The target was major sperm protein from Rhabditida, the protein whose filaments drive the crawling of nematode sperm.

Target sequence: MKLPTVSERNFQLDIEPRDKLVFAGDLTGEIRVKLKLTNNSDSKQAFKVKCTRNDLFRIRPSTGILDYGESVDINITYRCLNKQIPESNRHHFGIYHIPAPEGCSCVSAWLEHYGPPQGELRMKVFFENSNPS

Starting design, a 92-residue minibinder: SKEAAIDFLKAAEKKFSPLTPKEFLRFSSYLKTTMSNEYREIVSKKLRRKLSKILDKLSLVYKKNPNDKKAKEKVIKEYKEFIKELKKELSQ

Co-folded model of the target and the binder:
């Protein structure tokens, strides 16, 4: 078992859901789930959401800036590729954040950042097929 | 420790003067990260947020008025007063 990194121990955004993303429904089609981020940290934050399979998942928005106490809903859409239903626990999403200096764009904040993020969270992905056949 | 947090912020202040705006931006992010990650259990959330706002003011001065020594010194004075406030809070 791998111990969490310093960045993983220091993830400071409130996130719902926190531990896993579950795509439940007709897995031969399209399923949308929502991820809510809230900035209850010490500073204005630039966030970034990434996944292992950009062909299976669309993330909107995938980056942004959260002021003190601000929330954002991130819509993650799964779309079946080549009629192949993916296995659970084979993919993950990474959520990353760094302080966002005042007057700095999200793009600039990430471009100028060196080293690990202030905080990082990895979310496991699960699929639950409820195809009505 | 309490003394380490104060010494860290005092040492950081001495580094401000020669920084370009981009260098200050990176240093400010480092300071905010360190305070939130390493000193979270020593320095209250209220004080950590106050520091972040002071550093944001200073970042704007570096960006908009990089050659304005008076504007920088005014916000650095706020930073030094913050260290005094922190010192009082930690000695109680």

The site on the target included a polar patch around N10, Q12 and Q118, the N40 to K44 loop with nearby Y68, and the stretch from I98 to Y114. The binder faced it with its second and third helices and the loop joining them. All structures and outcomes here came from computation, not from experiment. Each mutant was compared with the baseline, the best design up to that point.

## Mutant 1

R40->S with L60->Q lowered predicted affinity sharply. The binder's loop residue R40 had hydrogen-bonded to target N10, and L60 in helix 3 had rested against target E102. The mutant could not be placed reliably, and either the shortened loop side chain or the more polar helix residue could have been responsible.

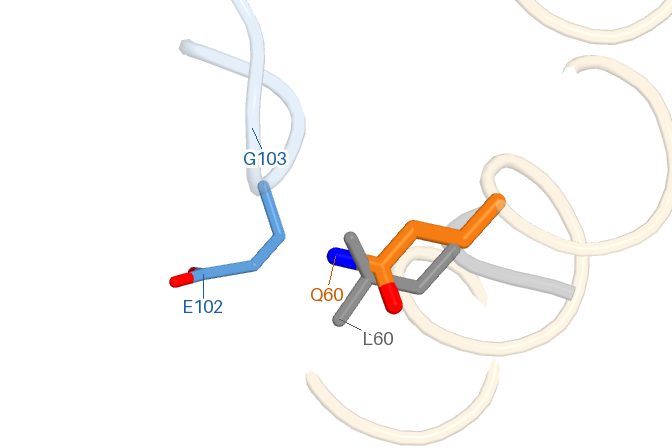
L60->Q near target E102 and G103, with the old side chain in gray, the new one in orange and target residues in blue. In every panel, a dashed line is a polar contact in that particular model; the discussion ignores those that don't recur across predictions.

## Mutant 2

With R40->E alone, the modelled interaction became much weaker, and no dependable bound structure emerged. Glutamate reverses the charge and cannot donate hydrogen bonds as arginine does, so it probably could not replace the link to target N10.

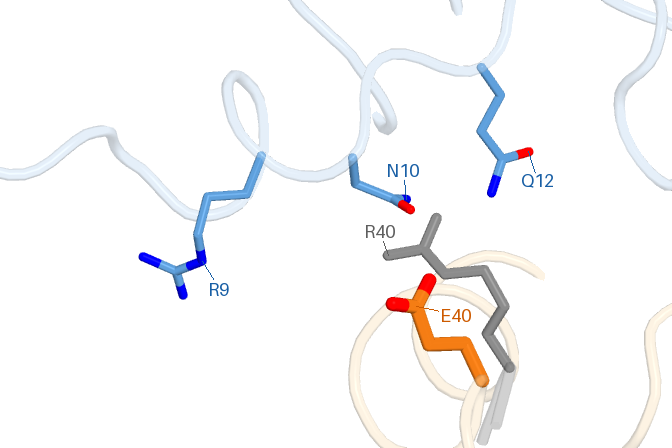
R40->E beside target R9, N10 and Q12.

## Mutant 3

R40->H gave lower predicted affinity. Histidine made no lasting contact with the target, and a new contact between binder K45 and target S41 did not compensate. Together, the substitutions at position 40 suggested that reaching N10 took a long hydrogen-bond donor.

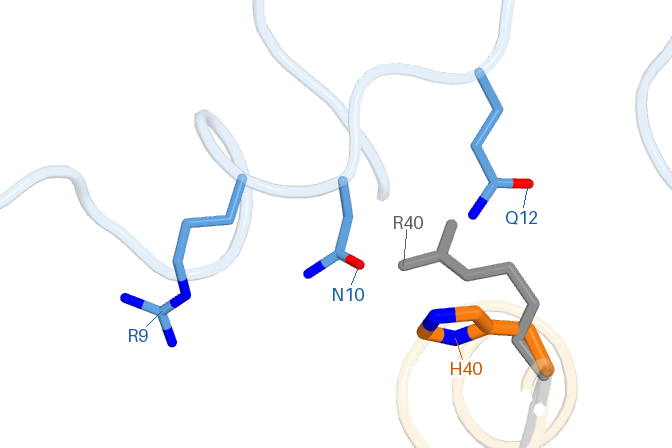
R40->H beside target R9, N10 and Q12.

## Mutant 4

Combining N37->F and D56->K greatly weakened the modelled interaction. N37 in helix 2 had touched target N10 and hydrogen-bonded to Q12, a bond phenylalanine cannot make. D56 in helix 3 had lain against target E102. The mutant's binding position was uncertain, and the two effects could not be separated.

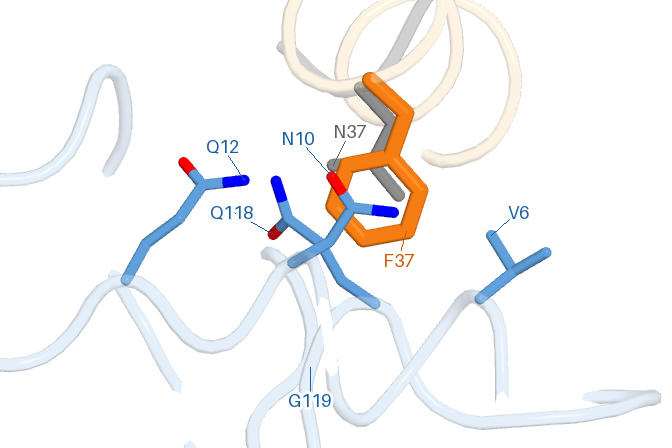
N37->F, overlaid on the earlier design's pose, near target N10, Q12 and Q118.

## Mutant 5

Predicted affinity fell steeply with S36->L and I42->V, and no trustworthy complex was obtained. S36 in helix 2 had hydrogen-bonded to target D42, whereas the binder's loop residue I42 had no consistent target contact. A greasy leucine beside a carboxylate was the likelier cause, although valine might have altered the loop.

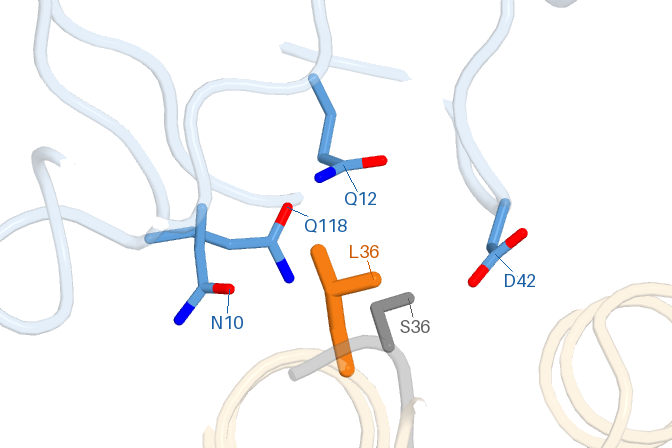
S36->L among target N10, Q12, D42 and Q118.

## Mutant 6

R49->E left predicted affinity about the same. In helix 3, R49 had hydrogen-bonded to the backbone of target N40 and S41 and touched D42. Glutamate lost those bonds but lay against D42 and Y68, while binder S36 gained hydrogen bonds to target Q12 and Q118. These gains may have offset the loss. The starting design remained the baseline.

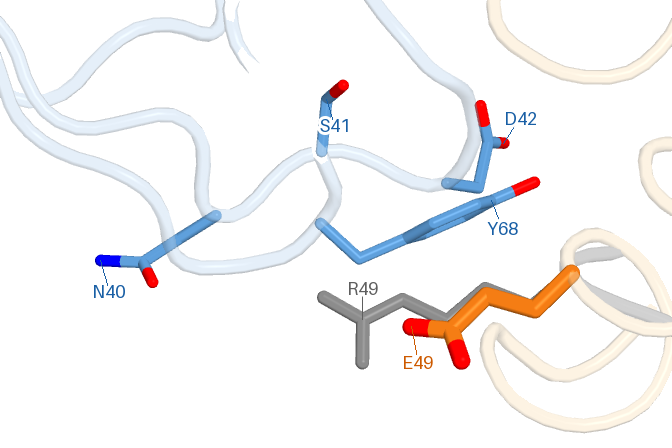
R49->E near target N40, S41, D42 and Y68.

## Mutant 7

The modelled interaction was essentially unchanged by K45->R, which was not kept. Lysine in helix 3 had hydrogen-bonded to the backbone of target N40, while arginine only grazed N40 and D42. That bond apparently contributed little.

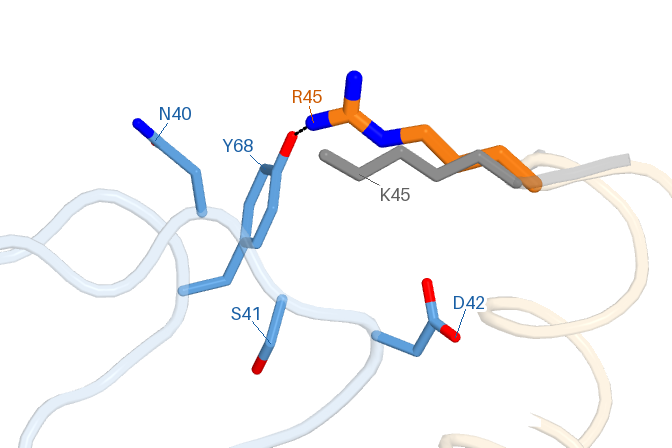
K45->R near target N40, S41 and D42.

## Mutant 8

On its own, D56->K made predicted affinity much lower. Aspartate had sat close to the like-charged target E102, so a lysine might have been expected to attract it, yet the mutant found no reliable placement. Fit may have mattered more here than charge. This mutation was enough to account for mutant 4, leaving the effect of N37->F unknown.

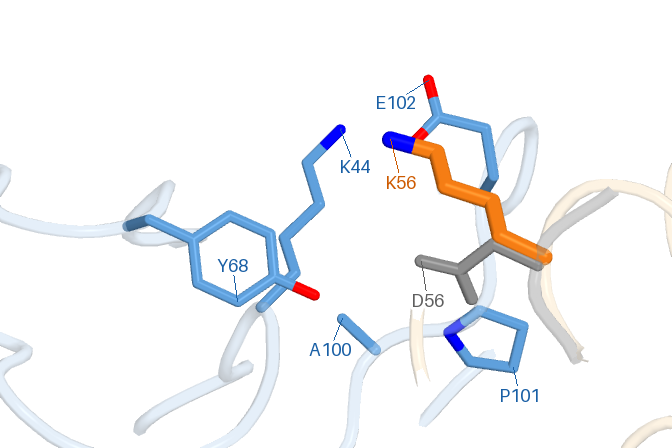
D56->K, overlaid on the earlier design's pose, near target K44, Y68 and E102.

## Mutant 9

L25->I with K63->M strengthened the modelled interaction, and this mutant became the baseline. In helix 2, isoleucine kept leucine's contact with target P101 and also reached C104, a nonpolar pair suited to a branched hydrocarbon. In helix 3, methionine gave up lysine's hydrogen bond to the backbone of target G103 and only brushed E102 and G103. Binder D56 gained a hydrogen bond to the E102 backbone, while binder K22 lost its salt bridge to target E112. Better packing at position 25 was a plausible cause, but neither mutation was tested alone.

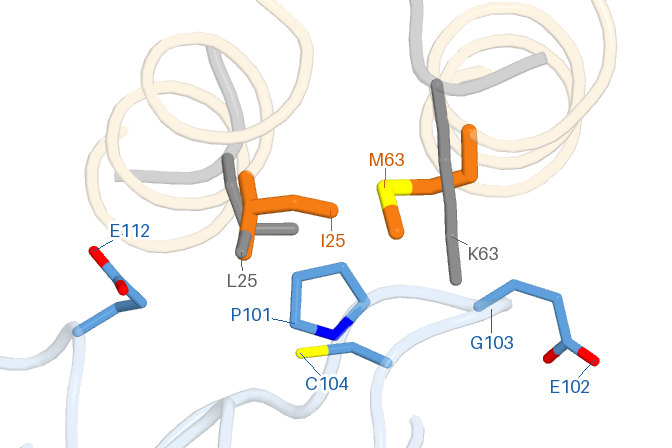
L25->I and K63->M with target P101, E102, G103 and C104.

## Mutant 10

A large drop in predicted affinity followed K22->P with D56->V, and the bound arrangement was left in doubt. K22 had touched target E112, and proline could have distorted helix 2. Valine had no side-chain group to replace the hydrogen bond from D56 to the target's E102 backbone. Either could have contributed.

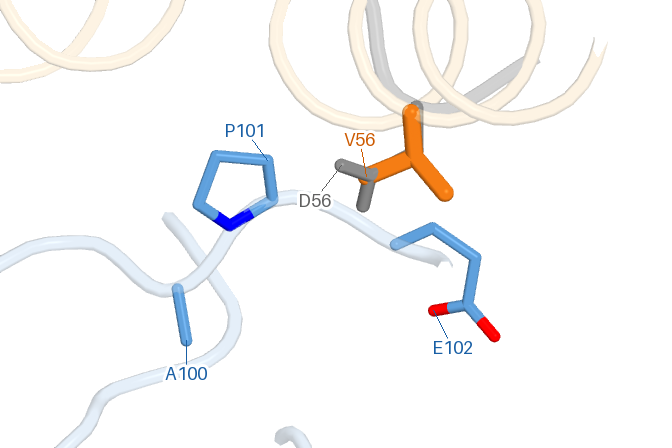
D56->V, overlaid on the earlier design's pose, near target A100, P101 and E102.

## Mutant 11

R26->K together with K45->R weakened the modelled interaction. R26 in helix 2 had formed a salt bridge with target E112 and leaned on Y114. Lysine touched both but lost the salt bridge, while R45 kept the hydrogen bond to the target's N40 backbone. Since K45->R had been neutral on the earlier baseline, the loss probably arose at position 26, where arginine's broad guanidinium group may pair better with the carboxylate.

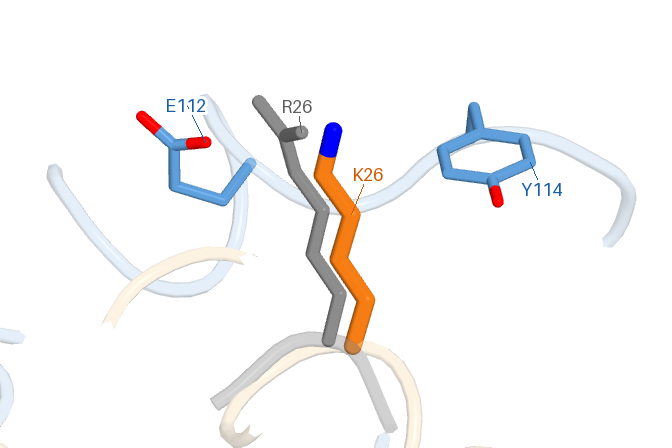
R26->K beside target E112 and Y114.

## Mutant 12

I25->F with K32->W gave far lower predicted affinity. Phenylalanine touched target P101 and C104, as isoleucine had. Tryptophan, also in helix 2, kept lysine's contact with target P99, reached D42 and hydrogen-bonded to S43. Binder R26 gained a hydrogen bond to target Y114, but S36 traded its bond with D42 for bonds to Q12 and Q118, and R49 lost its bonds to the N40 and S41 backbone. The bulky rings may have shifted the binder's seating, though the contacts did not clearly explain so large a loss.

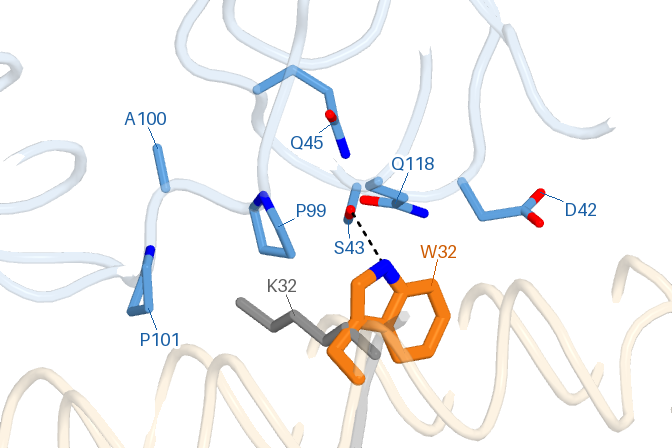
K32->W near target D42, S43 and P99.

## Mutant 13

Predicted affinity rose with S29->T, which was carried into the baseline. Serine in helix 2 had scarcely reached target P99 and H113, whereas threonine nestled against P99 and hydrogen-bonded to its backbone. The added methyl group probably filled space and helped orient the hydroxyl. Binder N37 also gained a hydrogen bond to target Q118, and binder S59 one to the E102 backbone.

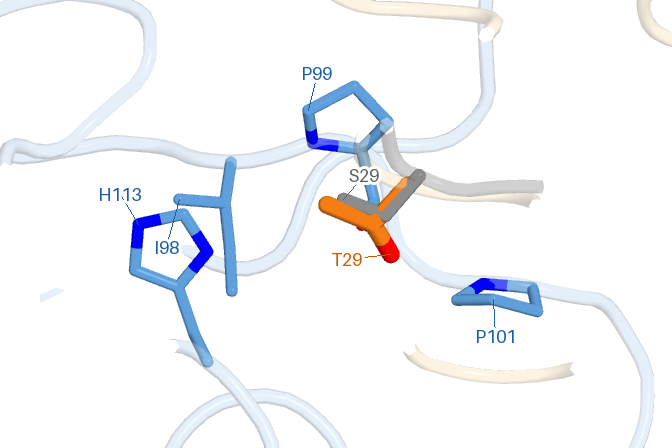
S29->T near target I98, P99, P101 and H113.

## Mutant 14

D56->V by itself made the modelled interaction much weaker. Valine still touched target E102 and removed the like-charge pairing, but lost the backbone hydrogen bond. Binder M63 settled against E102, while K22 and R26 lost packing against target E112 and T29 lost its bond to P99. Taken with the lysine result, this suggested that a short, polar aspartate helped seat the whole interface. The valine could also have accounted for mutant 10 without the proline.

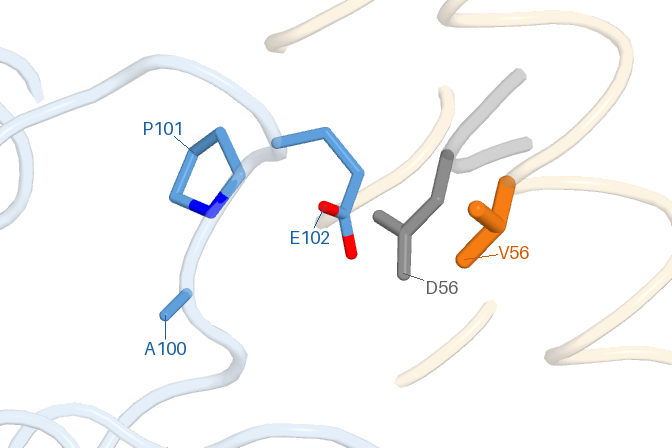
D56->V beside target A100, P101 and E102.

## Mutant 15

S28->D raised predicted affinity and was retained in the new baseline. Serine in helix 2 had only skimmed target P101, and the larger aspartate made firmer contact. Binder K32 reached target S43, S59 packed against E102, and D56 switched its hydrogen bond from the E102 backbone to Y68. Packing of binder T29 on P99 and of R49 on Y68 was lost. D28 formed no salt bridge with the target, so the gain may have come from a small adjustment in fit.

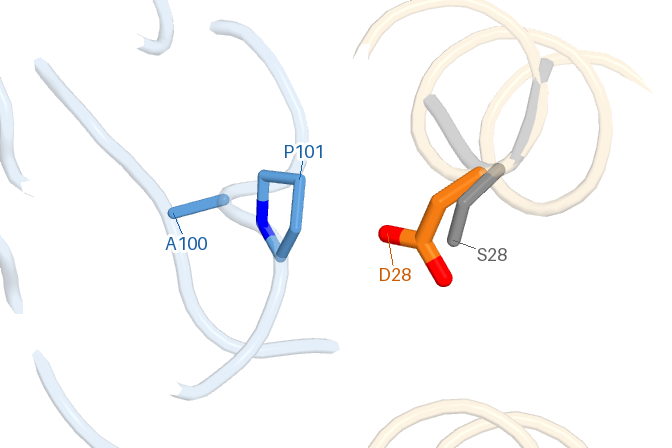
S28->D beside target A100 and P101.

## Mutant 16

With R26->M and D28->Y, the modelled interaction weakened greatly. Uncharged methionine still touched target Y114 but lost the salt bridge to E112, while tyrosine spread across P99, A100 and P101. Binder T29 packed on P99 again but moved its hydrogen bond to target H113, and the bonds from binder S36 to D42 and N37 to Q12 disappeared. The missing salt bridge echoed mutant 11, although crowding by tyrosine could also have contributed.

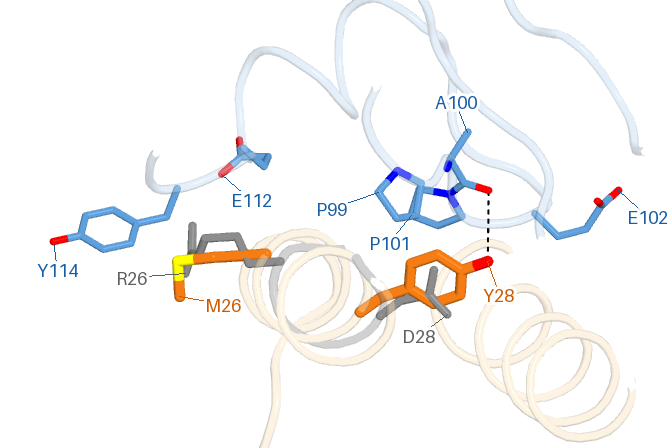
D28->Y and R26->M with target P99, A100, P101, E112 and Y114.

## The final design and the target's preferences

Mutant 15 was the best design overall, carrying L25->I, S28->D, S29->T and K63->M. Its interface was modelled with confidence, and its predicted affinity was much higher than that of the starting design.

Final sequence: SKEAAIDFLKAAEKKFSPLTPKEFIRFDTYLKTTMSNEYREIVSKKLRRKLSKILDKLSLVYMKNPNDKKAKEKVIKEYKEFIKELKKELSQ

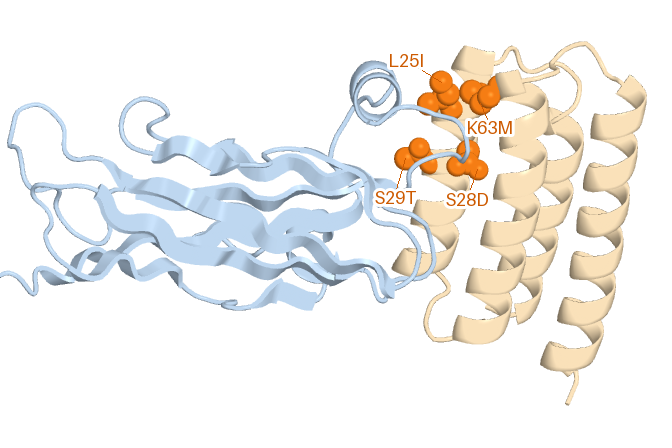
The final complex, with the target in pale blue, the binder in pale orange and side chains that differ from the start as orange spheres.

The predictions favored modest side chains where helix 2 met the target's P99 to C104 loop: threonine at binder position 29, aspartate at 28 and, less certainly, isoleucine at 25, which arrived with methionine at 63. They also favored keeping R40 to reach target N10, D56 beside Y68 and E102, and probably R26 to pair with E112. Small polar residues at 36 and 37 suited target D42 and Q12, though neither was changed alone. Positions 45 and 49 tolerated the substitutions tried.

The predictions disfavored replacing R40 with shorter residues, or D56 with lysine or valine despite the neighboring negative charge. Aromatic rings at 25, 28, 32 and 37 appeared only in double mutants with much lower predicted affinity, so they warranted caution even where they added contacts.